Scientist: The target is the FAD assembly factor SdhE from Rhodobacterales: MGAQNVTELEIAMPQFSPKNAVKPVGESIEIRRKRLKIRAWRRGIKEMDLLIGGYADAHLADMDAAALDEFETLMDEHDQDLLSYATGLKPVPDHLKSMLERVIADADHPSWGLMG

The starting design is an 89-residue minibinder: PSEEEQLRAIARQIAARVAATGELSRGEFDQVLLVVLELSGSPGRASRIIKVVAMLYMKGRYLDIARILEALLRSPEAAERAAEEIRNR

Backbone model:
Amino acid sequence: MGAQNVTELEIAMPQFSPKNAVKPVGESIEIRRKRLKIRAWRRGIKEMDLLIGGYADAHLADMDAAALDEFETLMDEHDQDLLSYATGLKPVPDHLKSMLERVIADADHPSWGLMG
Amino acid sequence: PSEEEQLRAIARQIAARVAATGELSRGEFDQVLLVVLELSGSPGRASRIIKVVAMLYMKGRYLDIARILEALLRSPEAAERAAEEIRNR
Repeated sequence: MGAQNVTELEIAMPQFSPKNAVKPVGESIEIRRKRLKIRAWRRGIKEMDLLIGGYADAHLADMDAAALDEFETLMDEHDQDLLSYATGLKPVPDHLKSMLERVIADADHPSWGLMG
Repeated sequence: PSEEEQLRAIARQIAARVAATGELSRGEFDQVLLVVLELSGSPGRASRIIKVVAMLYMKGRYLDIARILEALLRSPEAAERAAEEIRNR
């Protein structure tokens, strides 16, 4: 129960940096999906937990390697920036648009995207 | 190999790389969290160890994370003892 509820742990996540530029190696796609589920639910903002973690719960099992790369790249963004993109306060960087739009559309949540 | 065998191999690789380089990437930190969650034997122990590992990561004390991983490879109980000792330094 506690291990499965890692989202209740308060862990400040660093932004993408040179130390974080190298992706982990040596993991099967199944292990990668488990790692990315933890990352999706361990955000700094509860709304981002729900948006990103919800998408992970619904779709991680169906993602191929390219989709996992896109999802991980989206999750490398700081939560404050993701919130600004999702609510329309800041323009979405081109490389994030496709994945973020899919995440928002899946959530159908009024506080995300253009509906604010 | 089984998921446990894969997780143990990942733990060994991370501990060795940290010992050799002094570095732990964010992706490797996420792998450490998964390893602790799956190999600690109980949710309570996993939670206690993860709190220490997260604190160590925030402080850049990566060699101490490697020591906890090495202890975990011996037993869940050893990992918890190592985490408590390291937290108290």

Where do they meet?

Colleague: Binder helices 1 and 2 lie against a target helix bearing hydrophobic Ile31 and Ile38 and basic Lys34, Arg35 and Arg39. Binder helix 3 reaches the target loop around Pro14. All structures and outcomes here are computed predictions, untested by experiment.

Scientist: Is I10K, in helix 1, a stronger binder than the starting design?

Colleague: No, it is predicted to be far weaker. Ile10 rests against target Glu27, which might seem to invite lysine, but the variant has no reliably placed complex, so contacts cannot explain the loss.

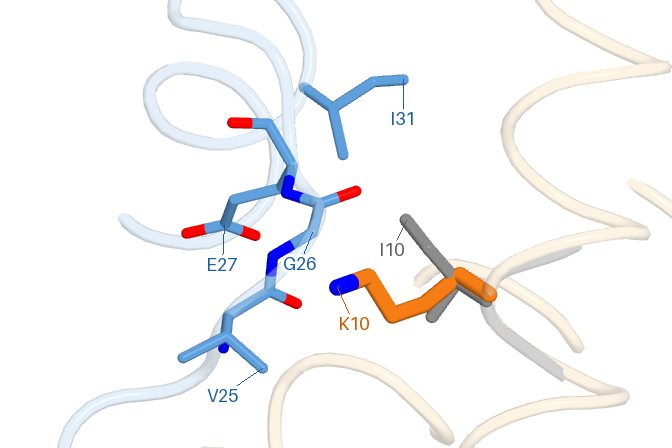
I10K overlaid on the earlier pose near target Glu27 and Ile31, with the old side chain gray, the new orange and target residues blue. In every panel, a dashed line is a polar contact in that particular model; only those that persist from model to model count as bonds in the text.

Scientist: Might Q6N+R26D+Q31M bind more poorly?

Colleague: No, it is expected to bind better and becomes the current lead. In helix 1, Asn6 keeps glutamine's hydrogen bond to target Ser28 and adds others to the backbone of Gly26 and Ser28. In helix 2, Asp26 replaces an arginine close to target Arg39, forming salt bridges with Arg39 and Arg42. Met31 trades a hydrogen bond to target Glu27 for packing against target Ile31. This step cannot apportion the credit.

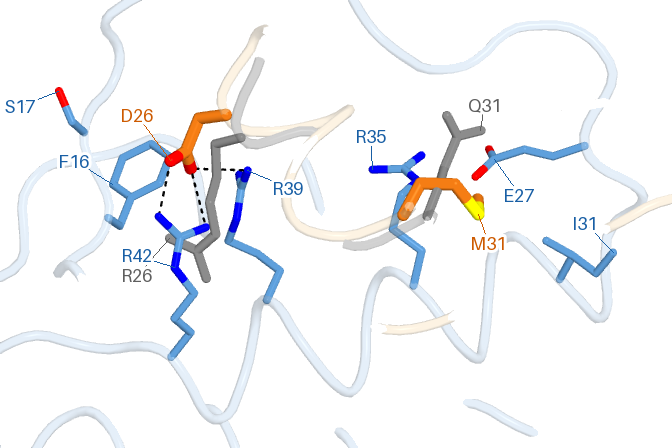
R26D and Q31M with target Glu27, Ile31, Arg39 and Arg42.

Scientist: Is Q13R, in helix 1, enhancing, neutral or detrimental?

Colleague: Enhancing, by prediction, so it is kept. Glutamine only grazes target Val25, whereas the longer arginine hydrogen-bonds to its backbone, probably securing that loop.

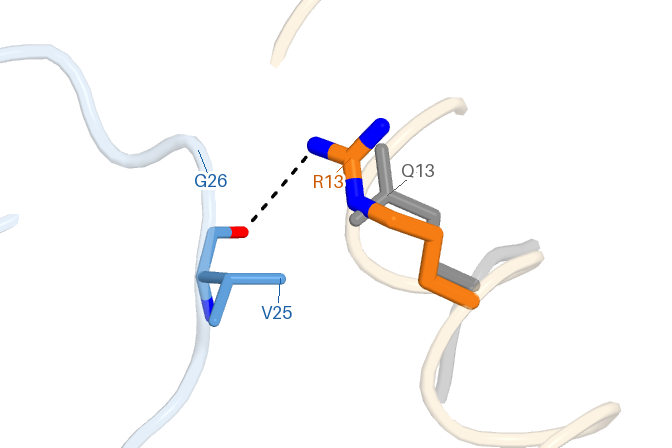
Q13R beside target Val25 and Gly26.

Scientist: Does the reversal D26R bind more strongly than the current lead?

Colleague: No, predicted binding is equivalent, and Asp26 stays. Arginine loses both salt bridges and sits near target Arg39's like charge, while binder Asn6 loses hydrogen bonds. A new bond to the backbone of target Arg42 may compensate, but those bridges appear dispensable.

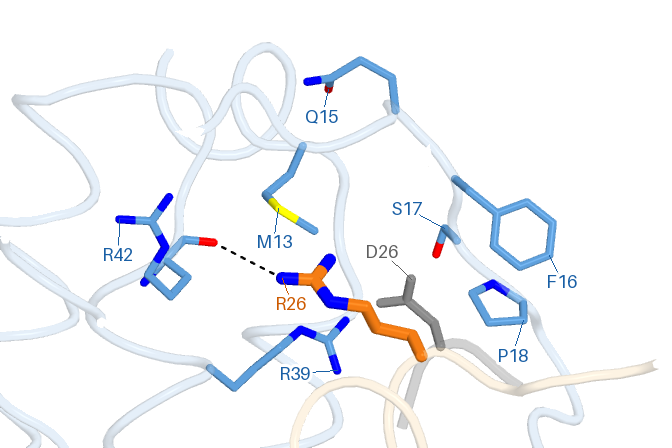
D26R near target Phe16, Arg39 and Arg42.

Scientist: Might L37W+E38T+M58W weaken binding?

Colleague: Yes, much poorer binding is expected. In helix 2, Leu37 brushes the target and Glu38 pairs with target Lys34; in helix 3, Met58 touches target Pro14. None of their replacements holds a steady contact. Added bulk and lost charge could both contribute.

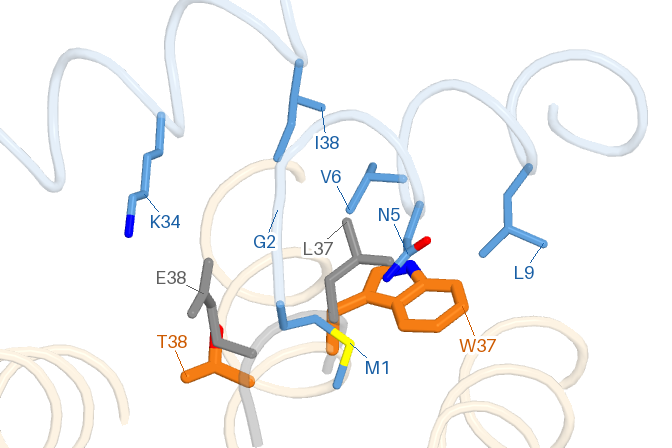
L37W and E38T with target Val6, Lys34 and Ile38.

Scientist: How would you classify L34A, in helix 2?

Colleague: Strongly detrimental in the predictions, with no dependable binding arrangement. Leu34 nestles against target Ala3, Lys34 and Ile38, and alanine is probably too small to fill that space.

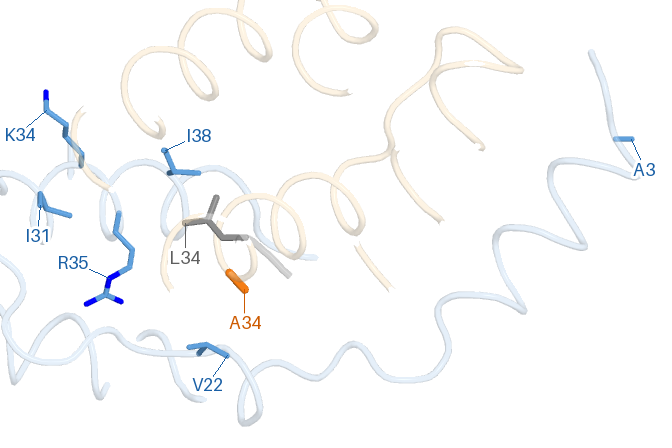
L34A among target Ala3, Lys34 and Ile38.

Scientist: Is I50Y, in helix 3, a stronger binder?

Colleague: No, it is modelled as weaker. Isoleucine touches target Ile11, and tyrosine also reaches Leu9 and Met13. However, binder Phe29 loses target Met13 and binder Leu33 loses target Val6, suggesting that the ring displaces its neighbours.

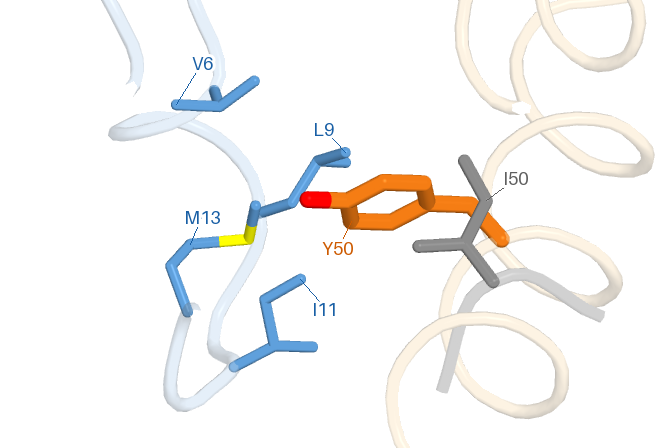
I50Y with target Leu9, Ile11 and Met13.

Scientist: Would you expect poorer binding from D26E+L37S+E38P?

Colleague: Yes, far poorer binding is predicted, without a trustworthy pose. Glu38's salt bridge to target Lys34 is no longer possible, and proline may distort helix 2, but the three effects cannot be separated.

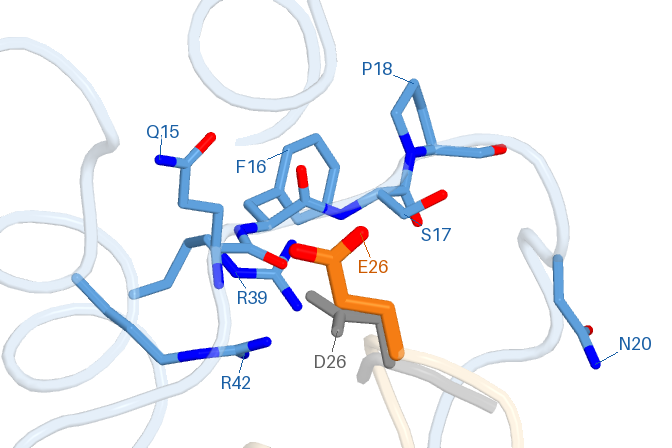
D26E overlaid on the earlier pose near target Arg39 and Arg42.

Scientist: Does S25R, in the loop before helix 2, help, hurt or do neither?

Colleague: It hurts predicted affinity. Serine touches target Asn20 and hydrogen-bonds to the backbone of Val22, while arginine merely leans on Val22. A small polar group seems to fit this loop better.

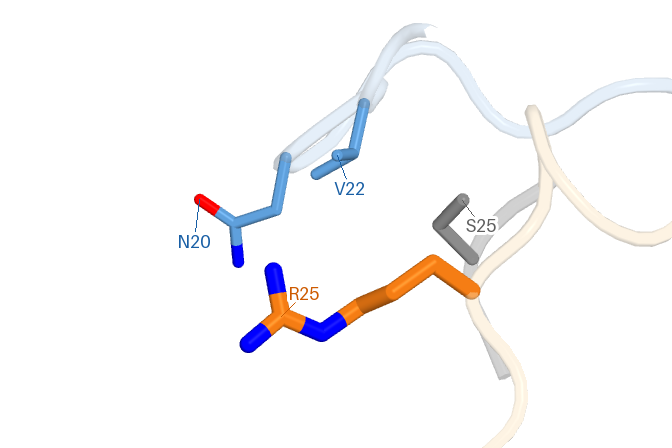
S25R beside target Asn20 and Val22.

Scientist: Is G27D, in helix 2, stronger than the current lead?

Colleague: Yes, it is predicted to be stronger and is carried forward. Glycine hardly reaches the target, whereas aspartate forms salt bridges with target Lys23, Arg35 and Arg39. That attraction apparently outweighs repulsion from nearby target Glu72 and Asp76.

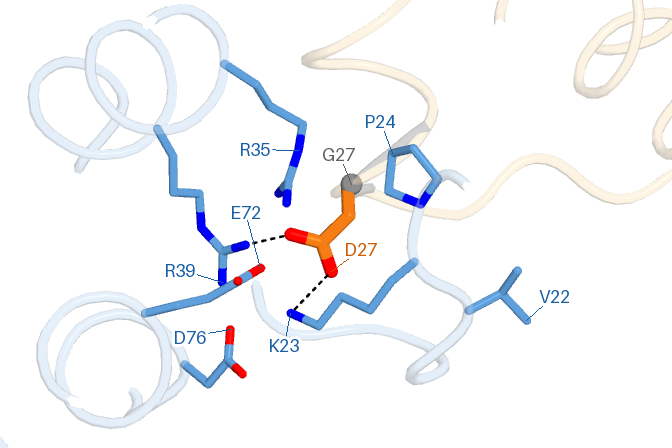
G27D with target Lys23, Arg35, Arg39, Glu72 and Asp76.

Scientist: Might I10M bind more poorly?

Colleague: Yes, poorer binding is expected. Methionine keeps isoleucine's contacts with target Gly26, Glu27 and Ile31 and adds Pro24, so local contacts don't explain it. Perhaps the stiffer, branched isoleucine fits better.

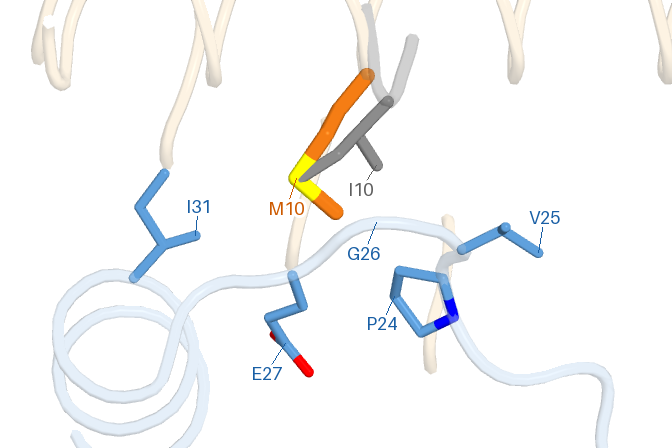
I10M with target Pro24, Gly26, Glu27 and Ile31.

Scientist: Is the reversal N6Q enhancing, neutral or detrimental?

Colleague: Neutral, as modelled, so Asn6 stays. Glutamine gives up the bonds to the target backbone but still hydrogen-bonds to target Ser28 and touches Ile31, which seems sufficient.

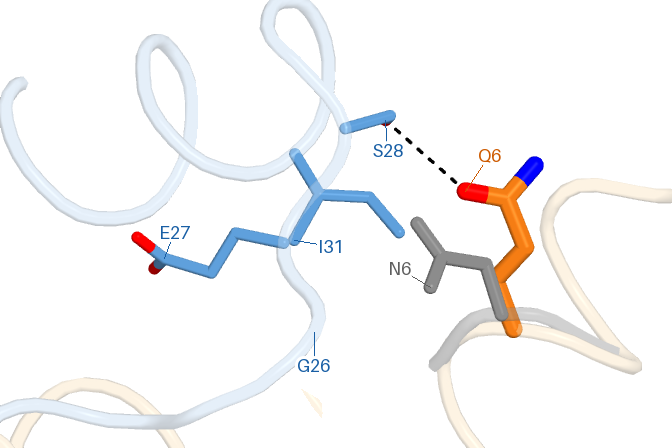
N6Q near target Gly26, Ser28 and Ile31.

Scientist: Does M31Y+L33Y+P43M make a stronger binder?

Colleague: No, a far weaker one is predicted. Binder Tyr31 loses methionine's contact with target Ile31 but hydrogen-bonds to Glu27 and Arg35. Tyr33 keeps leucine's target partners, Val6, Met13 and Ile38, and Met43 in helix 3 newly reaches target Leu9. The rings may crowd the interface, though no mutation can be blamed individually.

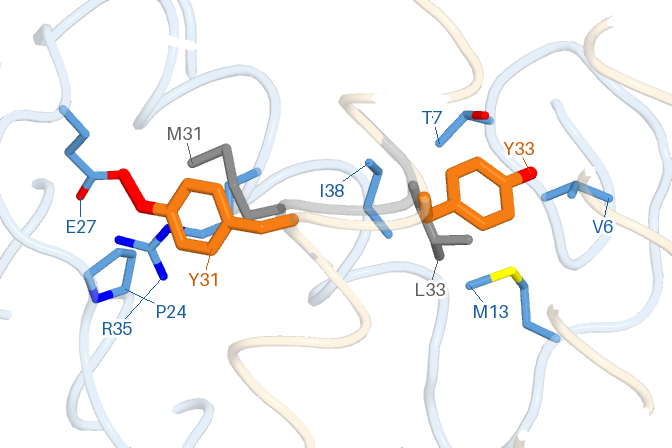
M31Y and L33Y with target Met13, Glu27, Arg35 and Ile38.

Scientist: Could D26L+E28D+K51M reduce affinity?

Colleague: Yes, a large drop is expected, and the complex has no convincing arrangement. In the current lead, Asp26 pairs with target Arg42, Glu28 skims target Val22 and Pro24, and Lys51 meets target Ile11. Leucine may suit the charged surroundings poorly, but its effect isn't isolated.

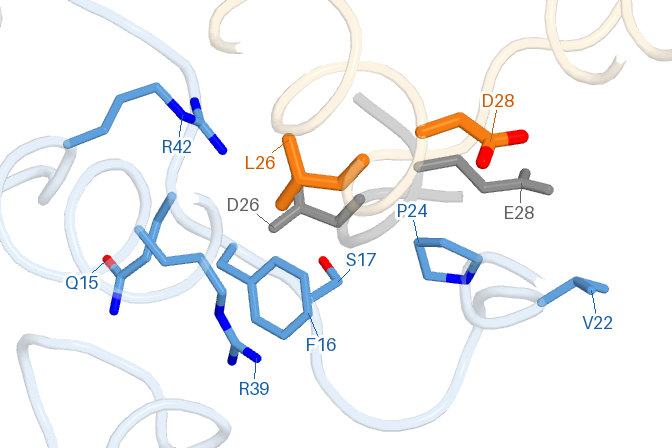
D26L and E28D near target Val22, Pro24, Arg39 and Arg42.

Scientist: How does F29L, in helix 2, classify?

Colleague: As neutral for computed affinity, and it isn't kept. Phenylalanine lies against target Met13, Pro14 and Arg42, while leucine just brushes Arg42. The ring's packing apparently adds little.

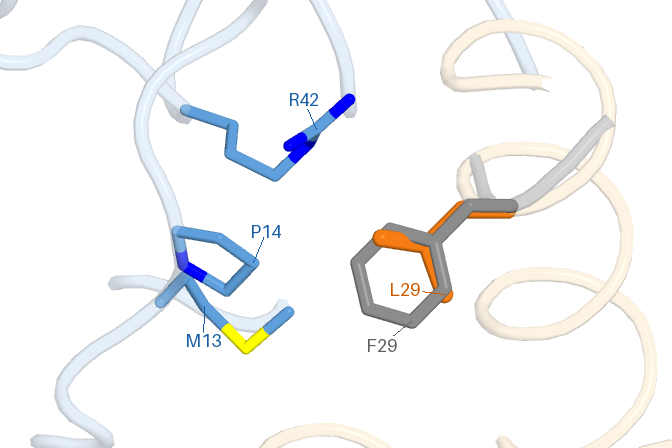
F29L with target Met13, Pro14 and Arg42.

Scientist: Is V52I, in helix 3, a stronger binder?

Colleague: No, it is predicted to be equivalent, so valine stays. Neither side chain makes lasting contact with the target, which probably explains the indifference.

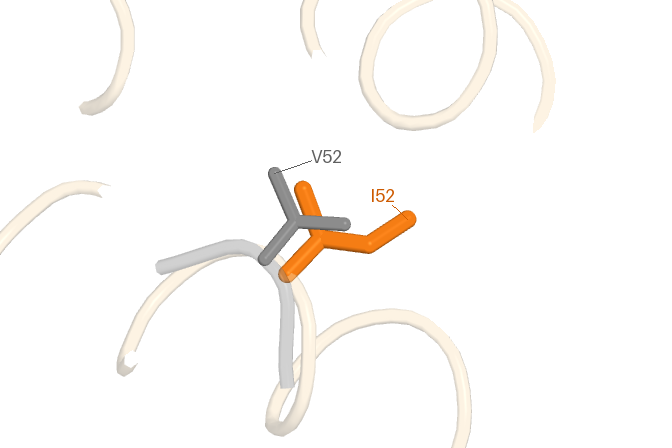
V52I, with no target residue close enough to draw.

Scientist: Might L34Y bind more poorly?

Colleague: Yes, weaker binding is expected. Tyrosine keeps target Lys34 and Ile38 and exchanges Ala3 for Ile31, while binder Glu3 loses its contact with target Ile31 and its salt bridge to Lys34. With alanine also unfavourable, this space seems sized for leucine.

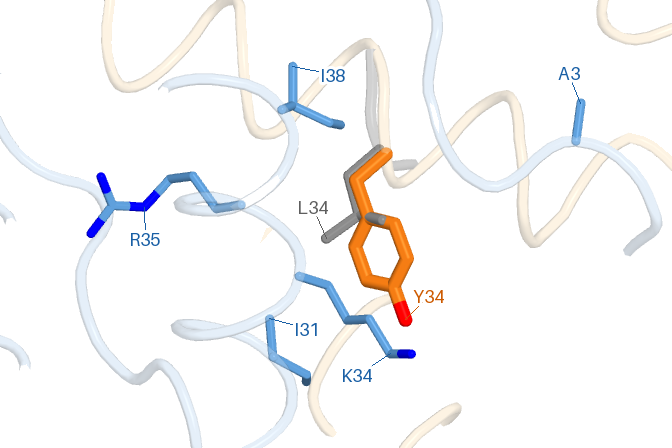
L34Y among target Ala3, Ile31, Lys34 and Ile38.

Scientist: Which design is best overall?

Colleague: The one carrying Q6N+Q13R+R26D+G27D+Q31M, predicted to bind far better than the start: PSEEENLRAIARRIAARVAATGELSDDEFDMVLLVVLELSGSPGRASRIIKVVAMLYMKGRYLDIARILEALLRSPEAAERAAEEIRNR

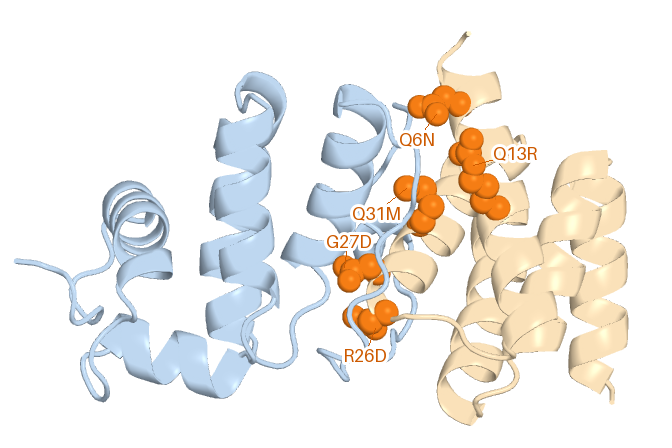
The final complex, with the target pale blue, the binder pale orange and side chains that differ from the start as orange spheres.

Scientist: So what does this target want from a binder?

Colleague: The predictions favor closely fitted aliphatic side chains around target Ile31 and Ile38, particularly binder Ile10 and Leu34. Binder Met31 and Leu33 share that surface, though neither is varied alone. Around it, they favor an acid at binder position 27 facing target Lys23, Arg35 and Arg39, with Arg13 and a small Ser25 hydrogen-bonding to the target's loop backbone. Binder positions 6, 26, 29 and 52 each tolerate an alternative.

They argue against lysine or methionine at binder position 10, alanine or tyrosine at 34, arginine at 25 and tyrosine at 50. Combinations replacing Leu37 and Glu38 also fare badly. Extra contacts alone are a poor guide, since a larger side chain can touch more of the target and still lower predicted affinity.